Designing a minibinder against the S23 ribosomal protein

A phenylalanine on the last helix of our target, the S23 ribosomal protein from Bacteroidota, is the landmark of the binding site. The starting design, a helical minibinder of 74 residues, gathers hydrophobic side chains around its ring. Every structure and binding effect here is computed, not measured.

Target sequence: MDFVTEIYLLTNDYPKEEMFGLISQTRRAATSIPFNIAEGSAKSSDKDFARFLEMAIGSSMELETALIVAFNLKYIDLQKLAEKQSKITELQKMIYKFKTNLN

Starting binder: MDERFAFLRDPDFVEENLRFARLFRVALEARRARRAGDEERVARYRAILRRLVAGRDGGEEAYREALDLIAEER

Here is the predicted structure of the unmutated complex.
Amino acid sequence: MDFVTEIYLLTNDYPKEEMFGLISQTRRAATSIPFNIAEGSAKSSDKDFARFLEMAIGSSMELETALIVAFNLKYIDLQKLAEKQSKITELQKMIYKFKTNLN
Amino acid sequence: MDERFAFLRDPDFVEENLRFARLFRVALEARRARRAGDEERVARYRAILRRLVAGRDGGEEAYREALDLIAEER
Repeated sequence: MDFVTEIYLLTNDYPKEEMFGLISQTRRAATSIPFNIAEGSAKSSDKDFARFLEMAIGSSMELETALIVAFNLKYIDLQKLAEKQSKITELQKMIYKFKTNLN
Repeated sequence: MDERFAFLRDPDFVEENLRFARLFRVALEARRARRAGDEERVARYRAILRRLVAGRDGGEEAYREALDLIAEER
């Protein structure tokens, strides 16, 4: 299953009072990752592309923080958090590898 | 594809990160078109990339369009 879709499905189970709080923040961070990759790829230089890849990494950190908050609030259990953290870490490694290979 | 980017074909990466693997693959083609000064192909790849971000099934439909565009160059 696509990771961004997983985040949308995961946050569907959060309390509805989080709709404009944690749900919105989590989904925005998740969608920002691929958006920054796509936007950066069209830039005129590899330096500009690398900046957008750095922003994608930043969005992944924001996503992880939002998931930790959800865990602390008991919206998700430890197994779910660990699963998403592992996927975020693997994604960060690939974004970083791609960025460093631009040179 | 440049050897430095061969990791994008790693089955474990592709299986778990399908949309991102596709995004990176198309990003390399957009980069190549940009370096060649081919503004038309850059614009076509940019439009495809935007749809890949939002597309169902890891952006499969948009990715197929990208593969067709890559094939046209050959």

That landmark is target Phe98. Each mutant carries one or more replacements in the binder and is compared with the template, meaning the best design so far.

We begin with p.Phe24Lys. Binder Phe24, in helix 3, rests against target Ile37, Ile95 and Phe98. The prediction is a large regression from the template. No reliable bound arrangement emerges, probably because this oily patch offers nothing to repay the cost of burying a charge.

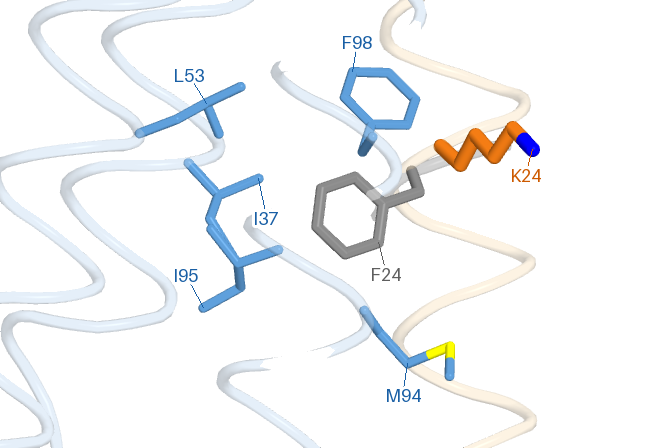
The p.Phe24Lys mutant laid onto the template's pose, with the old side chain gray, the new one orange, and target Ile37, Ile95, Phe98 and their neighbours blue. These views use one predicted model apiece and draw its polar contacts as dashes; some don't hold up in repeat predictions, and the text doesn't count them.

In p.Arg31Glu, the original helix 3 arginine forms a salt bridge with target Asp46 and a hydrogen bond to the backbone of target Leu102. In silico, the replacement should lower affinity sharply. The binder cannot be placed with confidence. Glutamate would likely repel Asp46, and it cannot donate the hydrogen bond.

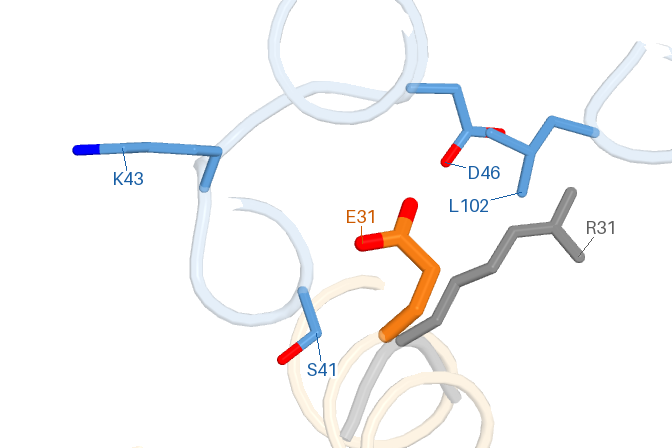
The p.Arg31Glu mutant laid onto the template's pose, near target Asp46 and Leu102.

The replacement p.Asn17Ala shortens a binder loop residue that only grazes target Leu91. This mutant is predicted to bind far less avidly than the template. It has no dependable docked position, which so faint a contact does not explain. The asparagine may help shape the turn into helix 3.

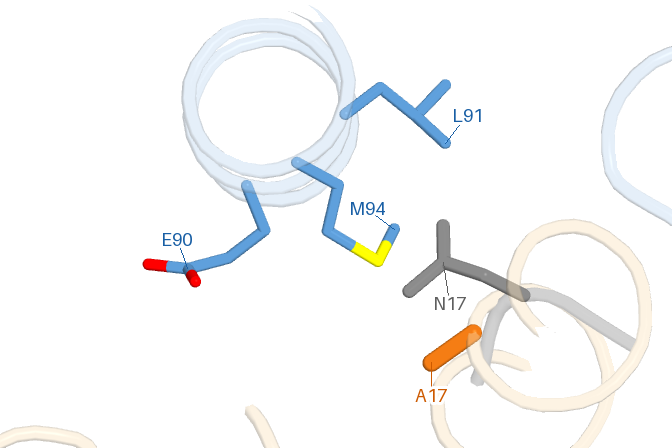
The p.Asn17Ala replacement beside target Glu90, Leu91 and Met94.

With p.Arg4Thr we move to binder helix 1, where arginine lies against target Asn101 and shares hydrogen bonds with it involving both backbones. Predicted affinity goes down. Threonine still touches and hydrogen-bonds to Asn101, but binder Phe7 and Leu8 lose target Phe98. Helix 1 may sit less snugly, at a cost that new helix 3 contacts do not cover.

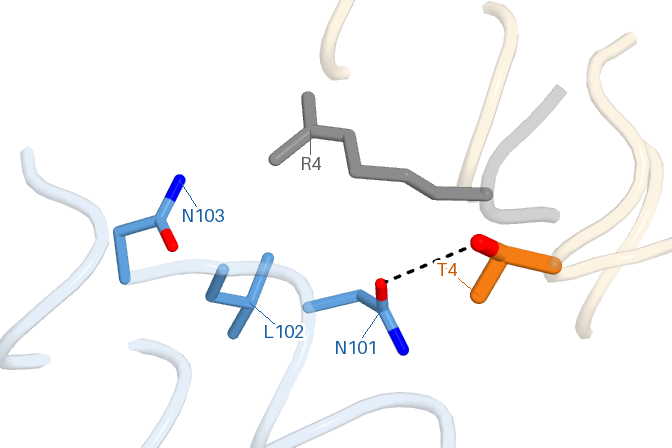
The p.Arg4Thr replacement with target Asn101, Leu102 and Asn103.

Next comes p.Arg19Asp + p.Leu49Pro. Binder Arg19, early in helix 3, makes a salt bridge with target Asp2, while Leu49, in helix 4, brushes target Ala38 and Ser41. The computed consequence for complex formation is a gain, and this mutant becomes the template. Asp19 touches target Met1 and hydrogen-bonds to the backbone of Asp2, despite their like charges, and Pro49 settles against Ala38. Either replacement could be responsible, so neither gets the credit here.

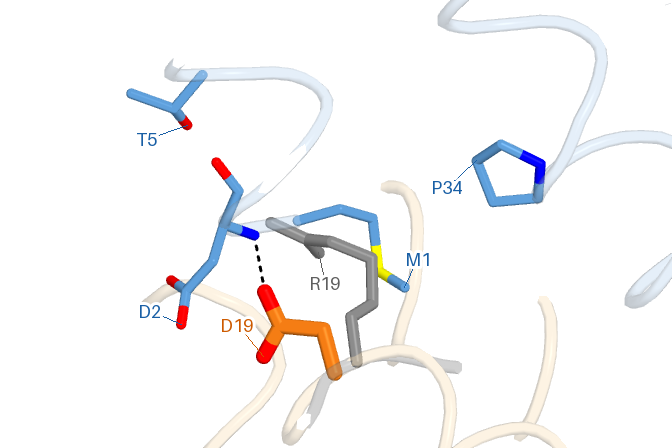
The p.Arg19Asp replacement with target Met1, Asp2, Thr5 and Pro34.

In p.Leu52Arg, the outgoing helix 4 leucine scarcely reaches target Met1. Against the template, the mutant is a large predicted regression. No credible complex appears, and the old contact is too slight to say why. Perhaps leucine supports the binder's own fold.

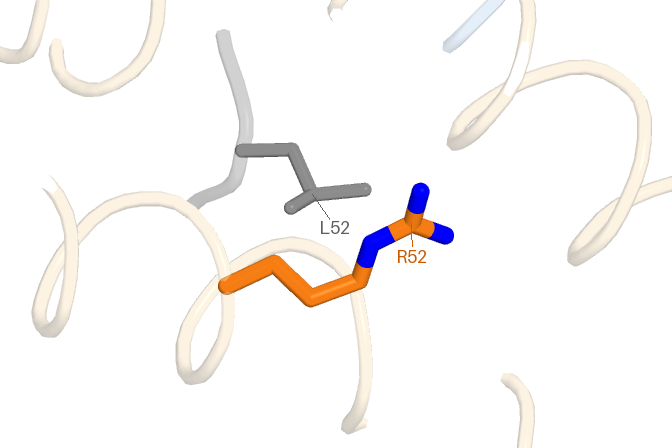
The p.Leu52Arg mutant laid onto the template's pose, with no target residue close enough to draw.

The replacement p.Phe7His alters a helix 1 ring that lies against target Met94, Lys97 and Phe98. In silico, it should lower affinity greatly. Histidine keeps only Lys97, and binder Arg4 and Arg31 lose hydrogen bonds to the backbone of the target's tail. A smaller, more polar ring probably covers this hydrophobic surface poorly.

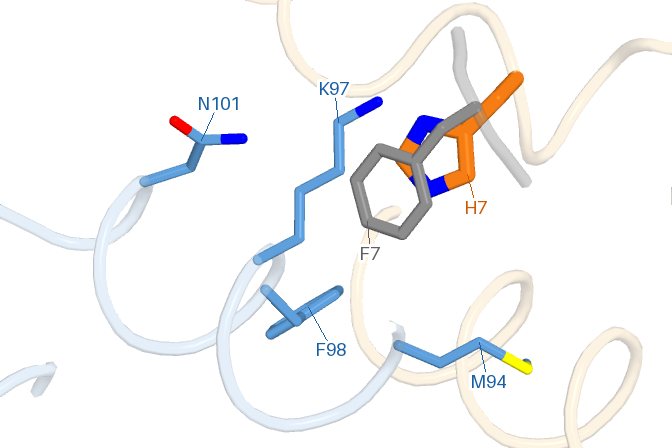
The p.Phe7His replacement beside target Met94, Lys97 and Phe98.

Consider p.Arg34His, late in binder helix 3. The arginine touches target Ser44 and Ser45, hydrogen-bonds to the Lys43 backbone and pairs with the charge of Asp46. The mutant is expected to bind far less avidly than the template. Its placement is uncertain. Histidine, short and mostly neutral, presumably lacks the reach and charge to hold this target loop.

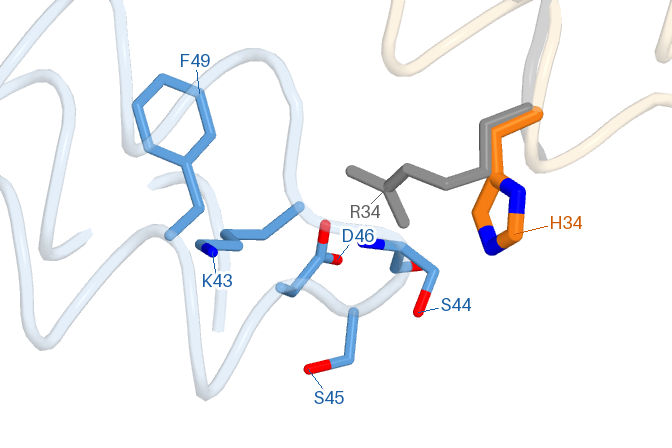
The p.Arg34His replacement with target Lys43, Ser44, Ser45 and Asp46.

With p.Phe24Leu we return to the binder ring facing target Ile37, Ile95 and Phe98. Predicted affinity goes up, and the replacement joins the template. Leucine contacts target Met94 and Phe98, while binder Phe5, Leu8 and Phe13 gain target Leu102, Met94 and Lys93, respectively. Unlike lysine, leucine keeps the patch nonpolar, and its smaller bulk may let neighbouring helices settle closer.

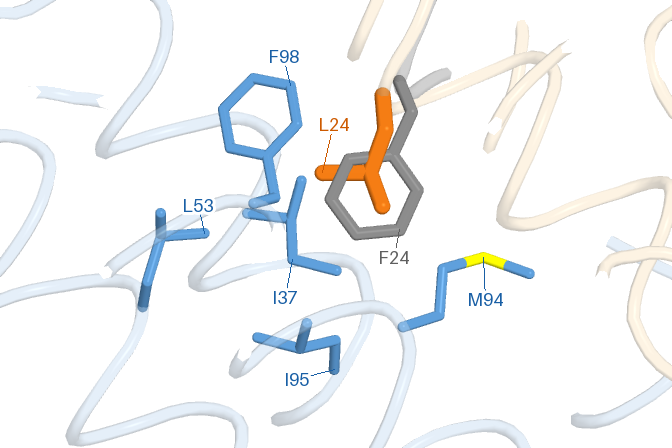
The p.Phe24Leu replacement among target Ile37, Met94, Ile95 and Phe98.

In p.Asp19Tyr, the outgoing aspartate touches target Met1 and hydrogen-bonds to the backbone of target Asp2 and Phe3. The modelled consequence for complex formation is a large loss. Tyrosine leans on target Asp2 and Pro34 but makes neither bond. The start of a helix exposes backbone NH groups, which probably suit a compact carboxylate better than a bulky ring.

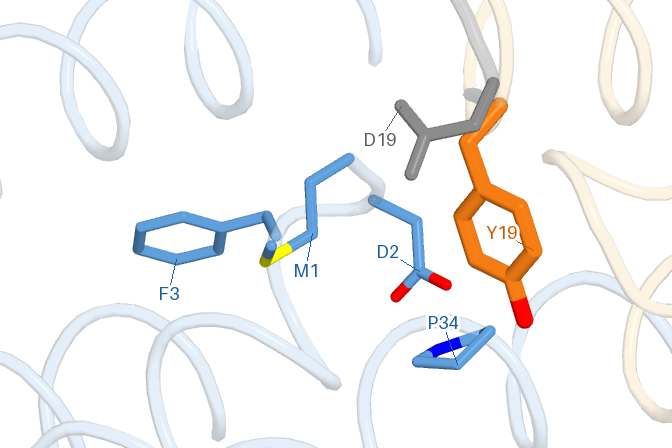
The p.Asp19Tyr replacement with target Met1, Asp2, Phe3 and Pro34.

Now p.Asn17Ala appears on the current template, where the asparagine touches target Leu91 and hydrogen-bonds to the backbone of target Lys87. The prediction is a large regression. Alanine merely skims target Met94, and binder Leu8 and Ala21 lose contact with that methionine. Given the same result in both backgrounds, asparagine probably organizes this loop, here also tethering it to the target.

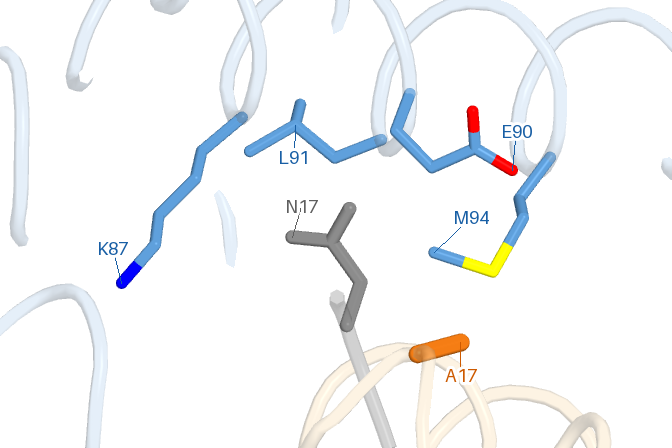
The p.Asn17Ala replacement near target Lys87, Leu91 and Met94.

The mutant p.Phe7Trp + p.Val53Leu enlarges two binder residues. Phe7 meets target Met94, Lys97 and Phe98, and Val53, in helix 4, meets target Pro34 and Phe35. In silico, the pair should lower affinity substantially. Both new side chains keep those partners, yet binder Leu8 and Val14 lose Met94, and binder Phe13 loses target Lys93. Extra bulk may displace neighbours, but we cannot tell which replacement is responsible.

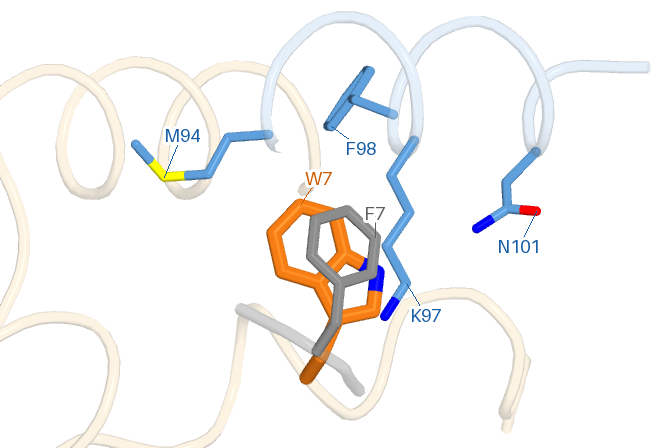
The p.Phe7Trp replacement beside target Met94, Lys97 and Phe98.

The replacement p.Leu52Val trims the binder leucine that only grazes target Met1. This mutant is predicted to bind much less avidly than the template. Valine has no lasting target contact, and binder Arg31 lets go of target Leu102 while gaining a backbone bond at target Ser41. With arginine and valine both disfavored, leucine's shape may matter for positioning the binder's helices.

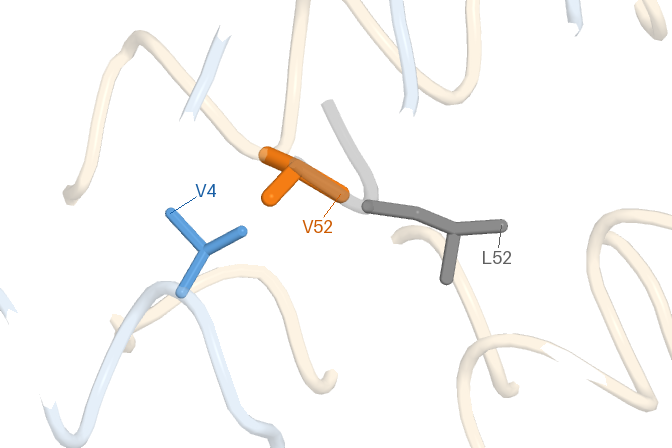
The p.Leu52Val replacement near target Val4, with the template laid onto the mutant's pose.

In p.Phe20Ile, the original helix 3 ring spans target Met1, Phe3, Ile33, Pro34, Ile37 and Leu91. Predicted affinity goes down. Isoleucine reaches only target Ile37 and Met94. Being hydrophobic is apparently not enough here, since the pocket seems to need the breadth of a ring.

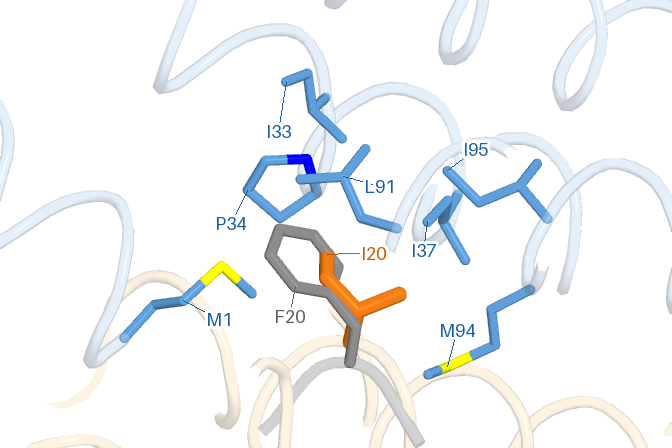
The p.Phe20Ile replacement among target Met1, Ile33, Pro34, Ile37, Leu91 and Met94.

The replacement p.Pro49Leu restores the starting residue where binder proline rests on target Ala38. For complex formation, the computed result is a gain, and the mutant becomes the template. Leucine hardly touches target Ser41, but binder Leu23 gains target Met1 and binder Leu24 gains target Ile37. The benefit may be indirect, because proline interrupts a helix's backbone hydrogen bonds. This suggests that Asp19 drove the earlier joint gain, although the background has since changed.

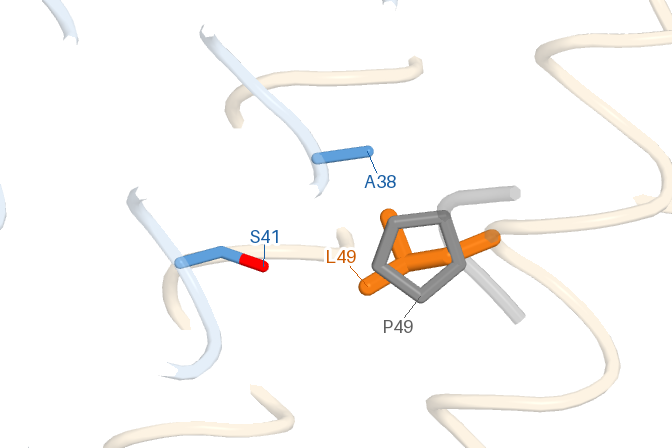
The p.Pro49Leu replacement with target Ala38 and Ser41.

In p.Val53Phe, the binder valine sits against target Phe35, and its backbone hydrogen-bonds to that of target Met1. The mutant is a large predicted regression from the template. Phenylalanine touches target Pro34 instead, and the backbones of binder Gly55 and Asp57 lose their bonds to target Met1 and Asp2. The ring probably crowds the binder away from the target's amino terminus.

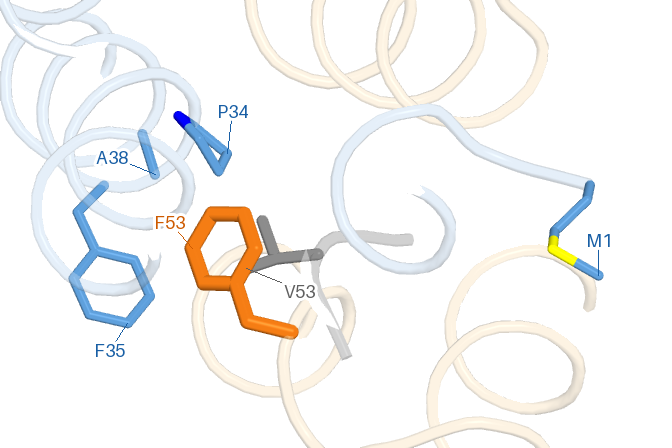
The p.Val53Phe replacement beside target Met1, Pro34, Phe35 and Ala38.

The replacement p.Arg46Lys changes a helix 4 arginine that hydrogen-bonds to target Ser41 and touches target Ala42. In silico, it should leave affinity about the same, and the template stays. Lysine finds no stable partner on the target, so those arginine contacts probably contribute little.

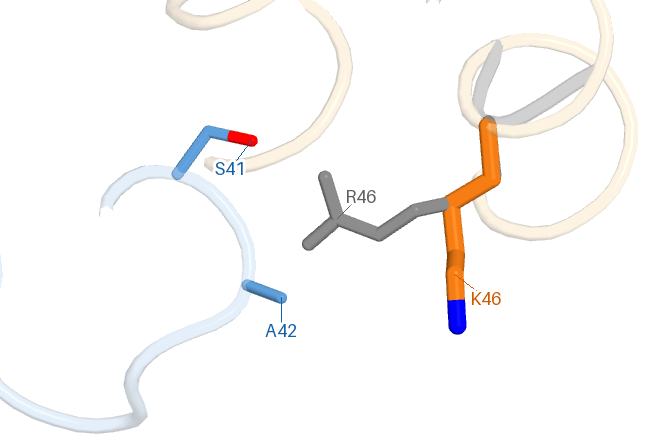
The p.Arg46Lys replacement with target Ser41 and Ala42.

The best design overall is therefore p.Arg19Asp + p.Phe24Leu, with position 49 back to leucine. Its interface is confidently modelled, and it is predicted to bind far better than the starting design.

Final binder: MDERFAFLRDPDFVEENLDFARLLRVALEARRARRAGDEERVARYRAILRRLVAGRDGGEEAYREALDLIAEER

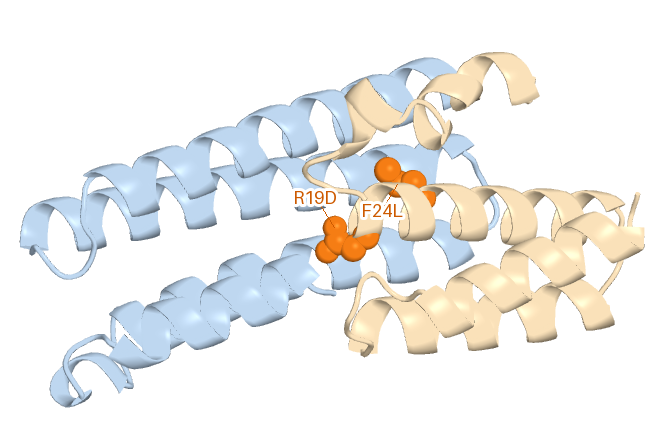
The whole final complex, with the target pale blue, the binder pale orange, and the side chains from p.Arg19Asp + p.Phe24Leu as orange spheres.

What does this target want from a binder? The predictions favor a closely fitted hydrophobic face over target Ile37, Met94 and Phe98, with phenylalanine at binder positions 7 and 20 and leucine at 24. Around it they favor polar side chains that reach the target's backbone: aspartate at 19 for the start of the first helix, asparagine at 17 for Lys87, arginine at 4 for Asn101, and arginines at 31 and 34 for the loop beside Asp46. In binder helix 4, they prefer leucine at 49 and 52 and a small valine at 53, while 46 accepts lysine as well as arginine. They argue against charge or added polarity in the hydrophobic face, an acid at 31, histidine at 34, proline at 49, and bulky rings at 19 or 53.